# Mutating a nanobody against a bacterial flavin reductase

This site on a bacterial flavin reductase family protein posed a problem of mixed chemistry. Arginines and glutamates lie among exposed hydrophobic side chains, so a binder has to cover nonpolar surface without stranding charges. A structure prediction model supplied every structure and outcome here, and nothing was measured.

Target sequence: MQLDPKNELSEELRRTMRLWATGVTVVTTQFGQRRSGMTVSAFTSISLEPPRVLVLLQKESVTCRLIRKSRIFAVSILGEGQEAISRQFAGLTALPEGADRFNGVRFVSHSTGSPVLADALAWMDCRVLRVINAGTHYMISGEVLATGRKESRSRPLVYQNRKYWRLAHSEPEI

Starting nanobody, numbered sequentially along the chain: QVQLVETGGGLVQPGGSLRLSCTASGFTLSAYVITWYRQAPGKQRELVAVISDMGDETNYTDSVRGRFTISRDNTKNMVYLQMNSLKPEDTAVYYCNVFDGESWGQGTQVTVSS

A model of the two together, with the target as the first chain:
């Protein structure tokens, strides 16, 4: 059985990318009565002026499809101690019958109506600018309409090598 | 667009066992978190079990914990649901899907009846 014309380069790239450390975000949207969200590590700032960000979402995801309809999304950056939220929005939590992935997670709205996770380290509320086909994913750029940060900042939640990490003390060897 | 094929369902007596299989042609399942769901007549589809893309993490709804085991063999592009100690309440159509996927297969019927 040939599932993918086995691409040694793809498997090598997977191993390589495990070494790349990232923050953790939850990308969310609202369209009418529907809300959706998923954990995303493929996030970056594009520019400050104009204020633009980029997320990459798998094309088949409900969240991606809903963002394409709603033309809005929010990015909530997770802090240390929020591993459970990350796992829940990654589909690794056994939610109660009838619950969606927002179960037990507080959120608020700002400019667009996209759910912003209330306890996030930081957040950006965006309207969609472009949706670019990148094969298995869409690259979705957004204009940031509002942004905020936790007053009492914790350290970021870090993801690397398929594990969650906490930053050590920020004391370089001096 | 990713649609998985479920097999292994059937009629079994209470206390019996079944093993369900989940696969796809032309797609690599190892890139995805895979979830088994079930839908009993007149009810909404509910999560049963979840497995991470490498198989190193699993989780279960409370009603099946200890009786069902989700597993995967990425070299065979297969995900399994081993169902032991089956109860009439487990009667449903069982589906597998990628996390957050919108495309559903036909499912496989599991019927637990004396």
């Amino acid at each position: 059985m040939q599932l993918d014309p086995k691409n040694e380069l793809s498997e090598e790239l997977r191993r390589t990318m495990r070494l790349w450390a990232t923050g953790v975000t939850v990308v969310t949207t609202q369209f009418g009565q529907r809300r959706s969200g998923m954990t995303v590590s493929a996030f970056t700032s594009i520019s400050l002026e104009p204020p633009r960000v980029l997320v990459l979402l798998q094309k088949e995801s409900v969240t991606c499809r809903l963002i394409r309809k709603s033309r809005i999304f929010a990015v909530s950056i997770l802090g240390e101690g929020q591993e459970a939220i990350s796992r829940q929005f990654a589909g690794l939590t056994a939610l109660p019958e009838g619950a969606d992935r927002f179960n037990g997670v507080r959120f608020v709205s700002h400019s667009t109506g996209s759910p912003v996770l209330a306890d996030a380290l930081a957040w950006m509320d965006c309207r969609v600018l472009r949706v670019i086909n990148a094969g298995t994913h869409y690259m979705i750029s957004g204009e940031v309409l509002a942004t905020g940060r936790k007053e009492s900042r914790s350290r970021p939640l870090v993801y690397q090598n398929r594990k969650y990490w906490r930053l050590a003390h920020s004391e370089p060897e001096i | 667009q990713v649609q998985l094929v479920e097999t292994g369902g059937g009629l079994v007596q209470p206390g019996g066992s079944l093993r369900l299989s989940c696969t796809a042609s032309g797609f690599t399942l190892s890139a995805y978190v895979i979830t088994w769901y079930r839908q009993a007549p007149g009810k909404q589809r509910e999560l049963v079990a979840v497995i991470s893309d490498m198989g190193d993490e699993t989780n279960y709804t409370d009603s099946v914990r200890g009786r069902f085991t989700i597993s995967r063999d990425n070299t065979k592009n297969m995900v399994y649901l081993q169902m032991n100690s089956l109860k009439p309440e487990d009667t449903a159509v069982y589906y597998c899907n990628v996390f957050d996927g919108e495309s559903w297969g036909q499912g496989t019927q599991v019927t637990v009846s004396s």

The starting design was the first running best, and each mutant was built on and compared with the running best of the moment. Residues belong to the nanobody unless marked as the target's.

## F27S/V50Y/V98Q

F27S/V50Y/V98Q was predicted to weaken binding greatly, leaving no reliable pose. V50 in CDR2 had rested against target L92, while F27 and V98 had no steady contacts. Tyrosine may have crowded that leucine, or the other mutations may have disturbed the nanobody's loops.

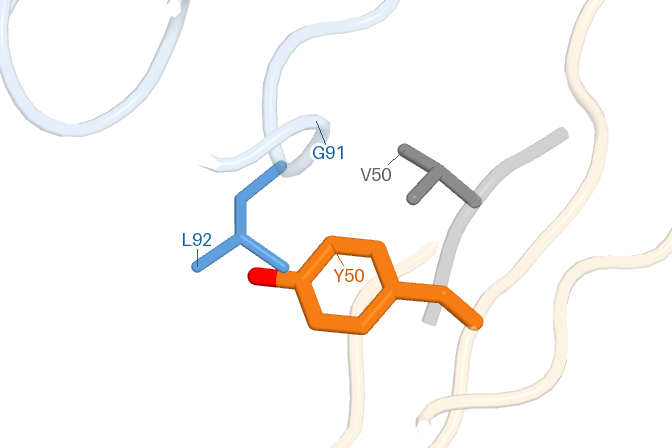
V50Y beside target G91 and L92, with the old side chain gray, the new one orange and target residues blue. These views use one predicted model apiece and draw its polar contacts as dashes; a bond that most other predictions lack is treated as absent in the text.

## D100M/E102V

With D100M/E102V, computed binding fell sharply and the placement became uncertain. In CDR3, D100 had hydrogen-bonded to target V62 and T63 and paired with target R101, while E102 paired with target R65. Neither nonpolar replacement could form a salt bridge.

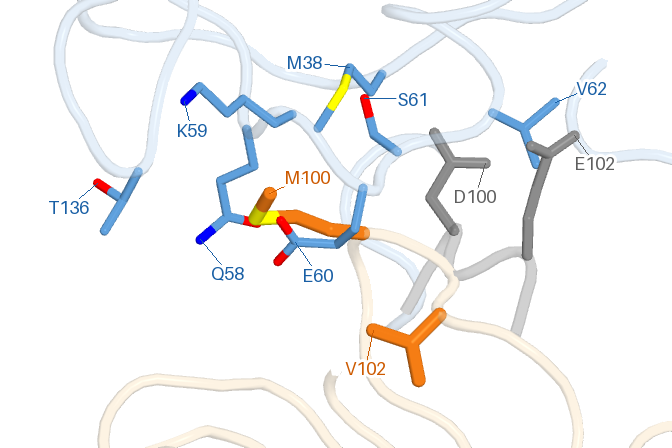
D100M/E102V overlaid on the earlier design's pose, near target Q58, E60, S61 and V62.

## A31W/Y32E

A31W/Y32E, in CDR1, gave a predicted loss. Tryptophan reached target E11 and R14, which alanine had at most grazed. However, E32 gave up tyrosine's packing on target Q58 and its hydrogen bond to target E60, whose charge probably disfavored a neighboring acid.

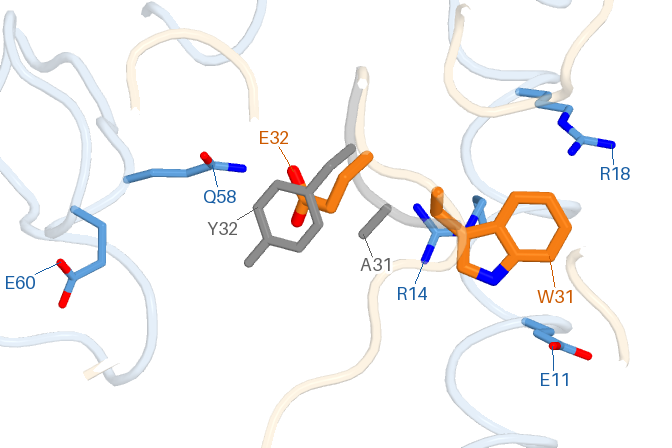
A31W/Y32E with target E11, R14, R18, Q58 and E60.

## M54A/F99S/G101S

M54A/F99S/G101S left predicted binding about level, and was not kept. A54 still touched target R162. Serine lost F99's packing on target F89, A90, G91 and R101, and D100 lost hydrogen bonds to the target backbone. Possibly in compensation, S101 hydrogen-bonded to target R65, and V2, F27 and Y32 settled against target E60.

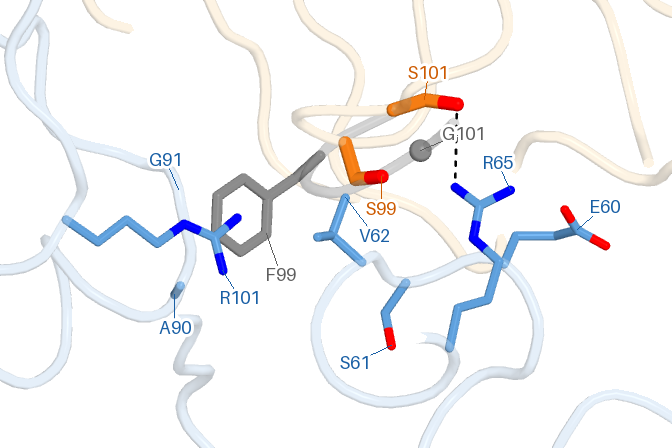
F99S/G101S with target E60, R65, A90, G91 and R101.

## F99L/D100L

Under F99L/D100L, the modelled interface deteriorated severely, with no dependable pose. Leucine kept position 99 hydrophobic, but at 100 it removed the carboxylate serving target T63 and R101. That acid was again a plausible cause, though not an isolated one.

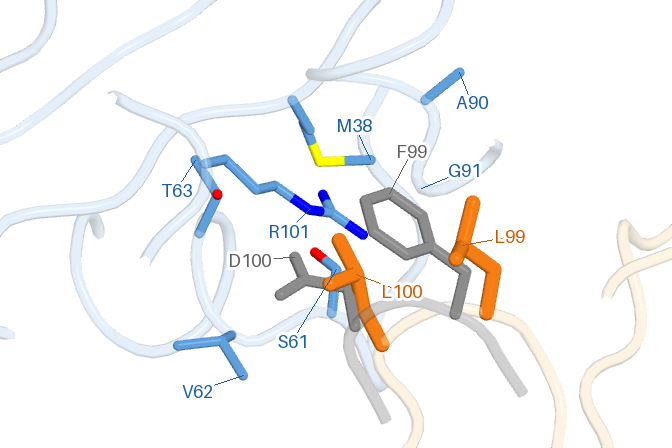
F99L/D100L with target V62, T63, A90, G91 and R101.

## S30P/F99R

S30P/F99R brought a large predicted loss and an unresolved binding mode. S30 had only brushed target R14, but proline could have strained CDR1. Arginine at 99 put a positive charge where phenylalanine had lain against target R101, inviting repulsion.

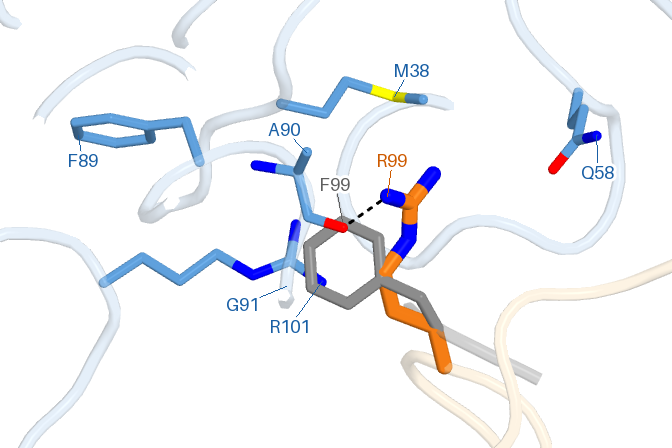
F99R with target F89, A90, G91 and R101.

## T28V/V98L

T28V/V98L was predicted to bind far more weakly. Position 28 stayed clear of the target, while L98 newly met target E60 and D100 lost backbone bonds to target V62 and T63. CDR3 may have shifted, but M54A/F99S/G101S had tolerated similar losses, so the contacts did not fully explain the drop.

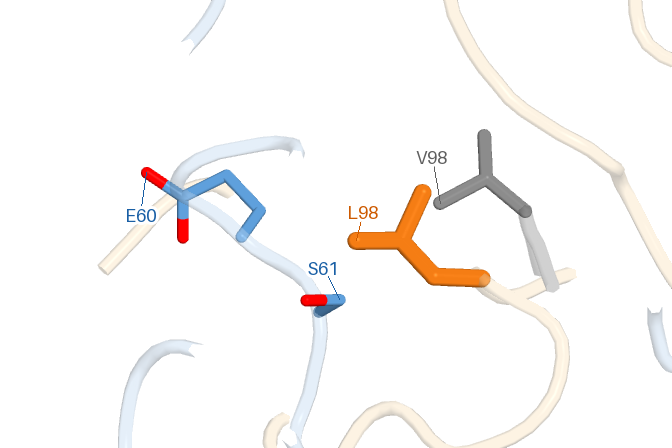
V98L with target E60 and S61.

## D56E/F99Y

Following D56E/F99Y, computed binding went down. E56 in CDR2 preserved the salt bridge to target R162. Y99 still lay on target F89, A90 and G91 but no longer on target R101. The added hydroxyl or the longer acid may have fitted less well.

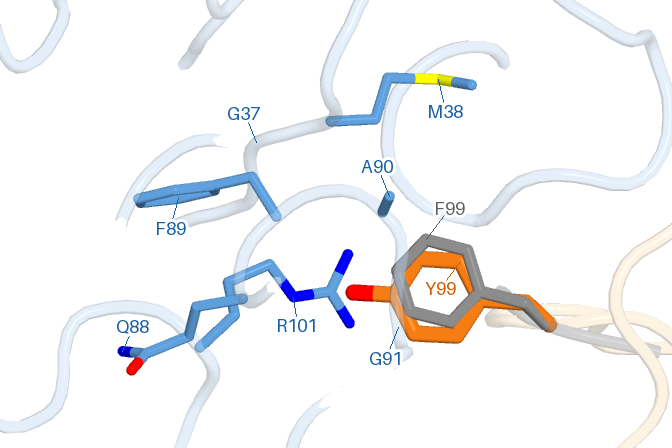
F99Y with target F89, A90, G91 and R101.

## Y32H/F99G/D100E

Y32H/F99G/D100E was predicted to strengthen binding and became the running best. H32 packed on target E60 without tyrosine's hydrogen bond, and glycine surrendered the phenyl ring's contacts. E100 lost aspartate's hydrogen bonds but kept its packing on target V62 and its salt bridge to target R101. M54 also reached target R14.

These mostly reduced contacts did not explain the gain. Glycine may have freed the loop to accommodate the longer acid.

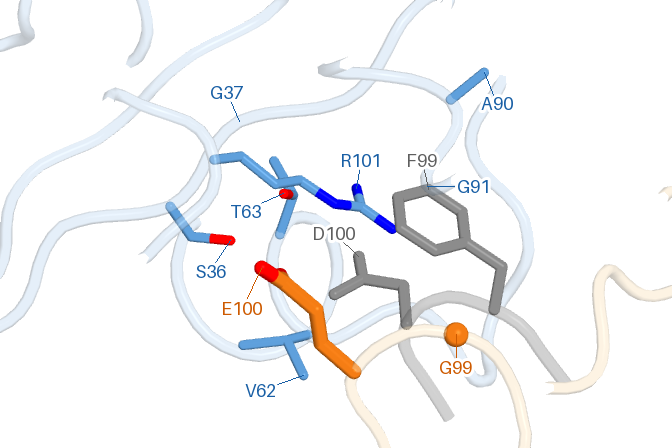
F99G/D100E with target S36, V62, T63, G91 and R101.

## S52M/G99N

S52M/G99N sent computed binding steeply down, and no trustworthy pose remained. S52 in CDR2 had sat against target L92, and G99 had grazed target R101. Methionine may have been too large, or the loop with E100 may have depended on glycine's flexibility.

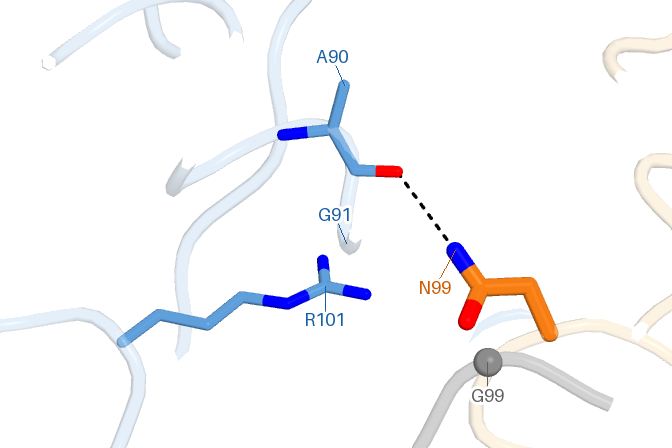
G99N with target A90, G91 and R101.

## V50A/G101Y

V50A/G101Y caused a major predicted loss, with the nanobody's position undetermined. Alanine offered target L92 less hydrophobic surface than valine, while tyrosine added bulk where G101 had skimmed target V62. Either could have been responsible.

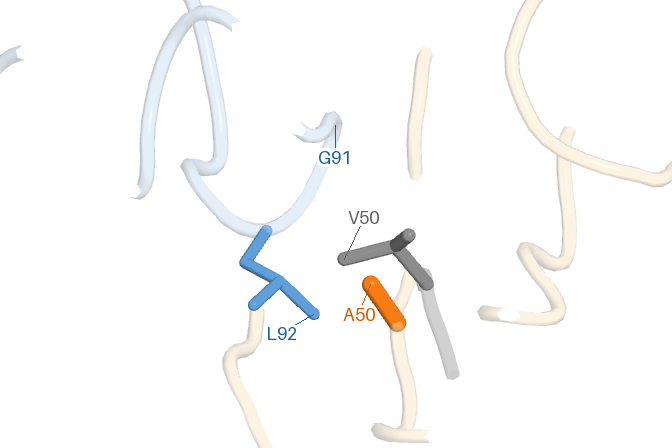
V50A with target G91 and L92.

## H32Y/M54G

H32Y/M54G was predicted to weaken binding. Tyrosine added packing on target Q58, and S30 and D53 gained polar contacts with target R14. Glycine, however, lost methionine's packing on target R14 and R162, suggesting that a side chain at 54 helped cover these arginines.

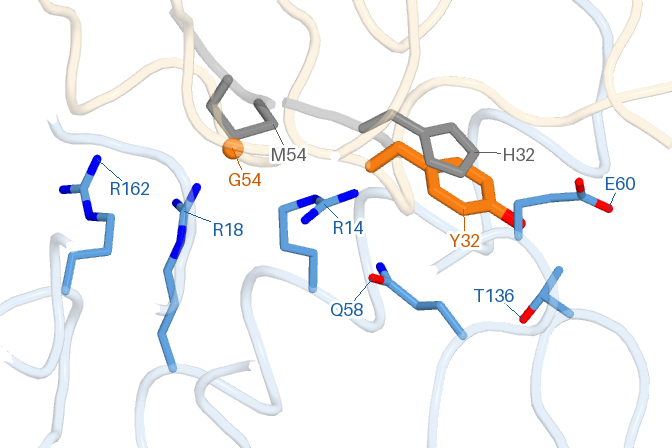
H32Y/M54G with target R14, Q58, E60 and R162.

## D53E/D56E

With D53E/D56E, the modelled interface deteriorated greatly. Both CDR2 aspartates had formed salt bridges with target R162. E53 lost steady contact, and E56 merely lay against the arginine. Charge was unchanged, so the extra methylenes probably misplaced the carboxylates.

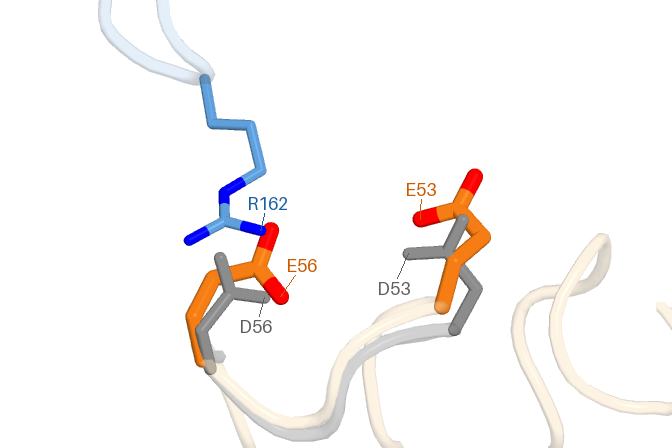
D53E/D56E with target R162.

## L29F/A31I

L29F/A31I gave a predicted gain and was carried forward. Isoleucine kept alanine's backbone hydrogen bond to target Q58 and added packing on target T136, whose methyl group suits a nonpolar neighbor. H32 also met target Q58. Position 29 stayed out of contact, so any contribution was presumably indirect.

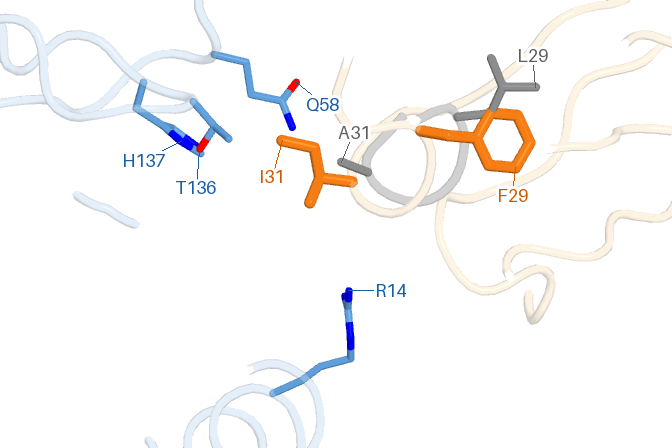
L29F/A31I with target R14, Q58, T136 and H137.

## V33W/I51L

V33W/I51L was predicted to bind much more weakly, without a credible pose. V33 in CDR1 had packed against target L92, which I51 in CDR2 hardly reached. The indole was probably too large, although I51L was not tested separately.

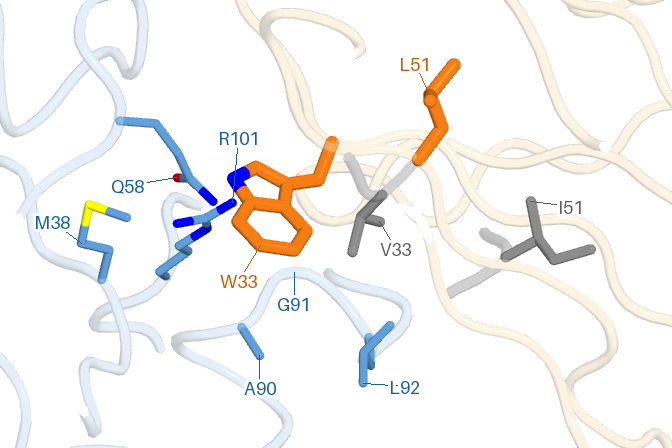
V33W/I51L with target Q58, G91, L92 and R101.

## I31S/E57D

For I31S/E57D, computed binding declined. Serine retained the backbone bond to target Q58 but left target T136. D57 in CDR2 retained the salt bridge to target R87 but left target L92, and H32 lost target E60. Since the polar bonds survived, reduced packing was the likely cost.

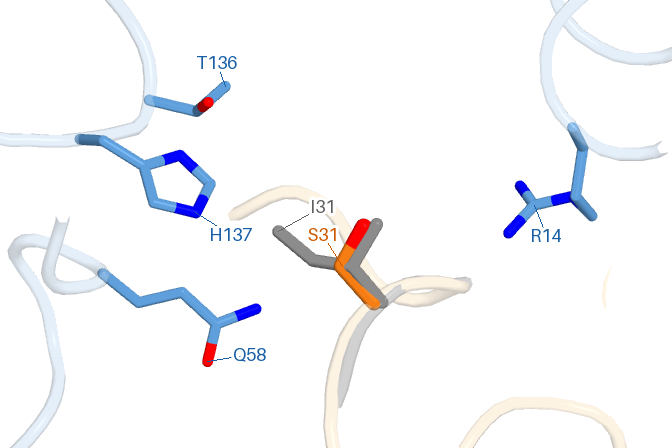
I31S with target R14, Q58, T136 and H137.

## S30R/E102L

With S30R/E102L, the modelled interface improved, and both mutations were kept. Serine had hydrogen-bonded to target R14. Arginine bonded to that residue through its backbone and reached target S10 and E11 with a hydrogen bond and a salt bridge, despite the like charge nearby.

L102 exchanged glutamate's salt bridges to target R34 and R65 for broader packing across target E60, S61, V62 and R65. D53 also paired with target R14. Either mutation could have driven the gain.

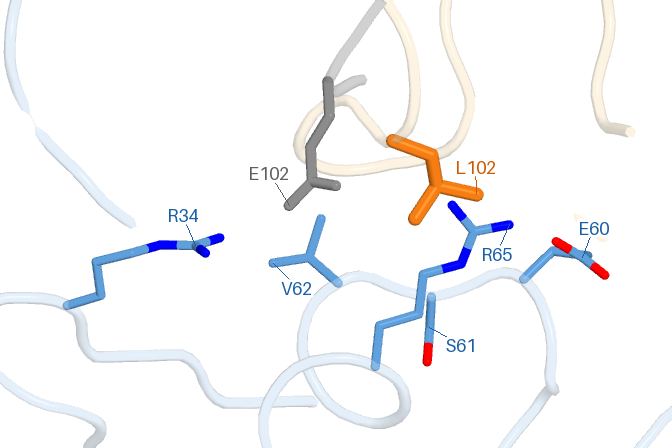
E102L with target R34, E60, S61, V62 and R65.

## The final design

The best design overall carried L29F/S30R/A31I/Y32H/F99G/D100E/E102L. It had a confidently modelled interface and was predicted to bind far more tightly than the start.

Final sequence: QVQLVETGGGLVQPGGSLRLSCTASGFTFRIHVITWYRQAPGKQRELVAVISDMGDETNYTDSVRGRFTISRDNTKNMVYLQMNSLKPEDTAVYYCNVGEGLSWGQGTQVTVSS

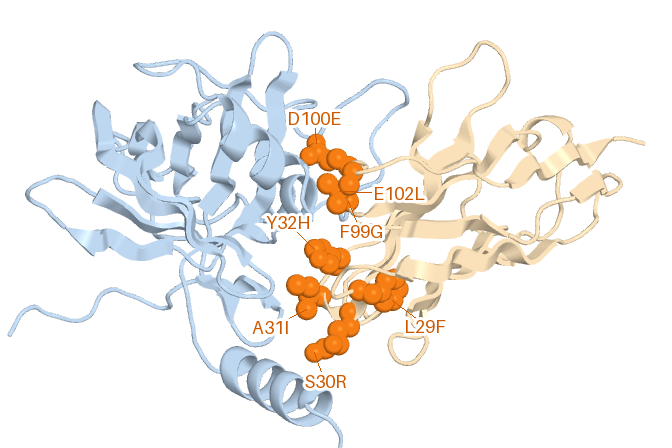
The final complex, with the target pale blue, the nanobody pale orange and side chains that differ from the start as orange spheres.

## What this target wants

Mutations always came in groups, so preferences at single positions remain inferences. The predictions favored acids of suitable length facing the target's arginines: D53 and D56 at target R162, E57 at target R87, and E100, alongside G99, at target R101. They also favored compact hydrophobes, V33 and V50, around target L92, with M54 covering target R14 and R162.

Further out, they favored a long cation at 30 for target E11, a branched hydrophobe at 31 for target T136, histidine at 32 beside target Q58 and E60, and leucine at 102 over target V62.

The predictions argued against combinations that made position 100 nonpolar, lengthened both CDR2 aspartates, put an acid at 32, or resized the side chains around target L92. Even conservative mutations away from the starting contacts, such as T28V/V98L, carried a large predicted cost.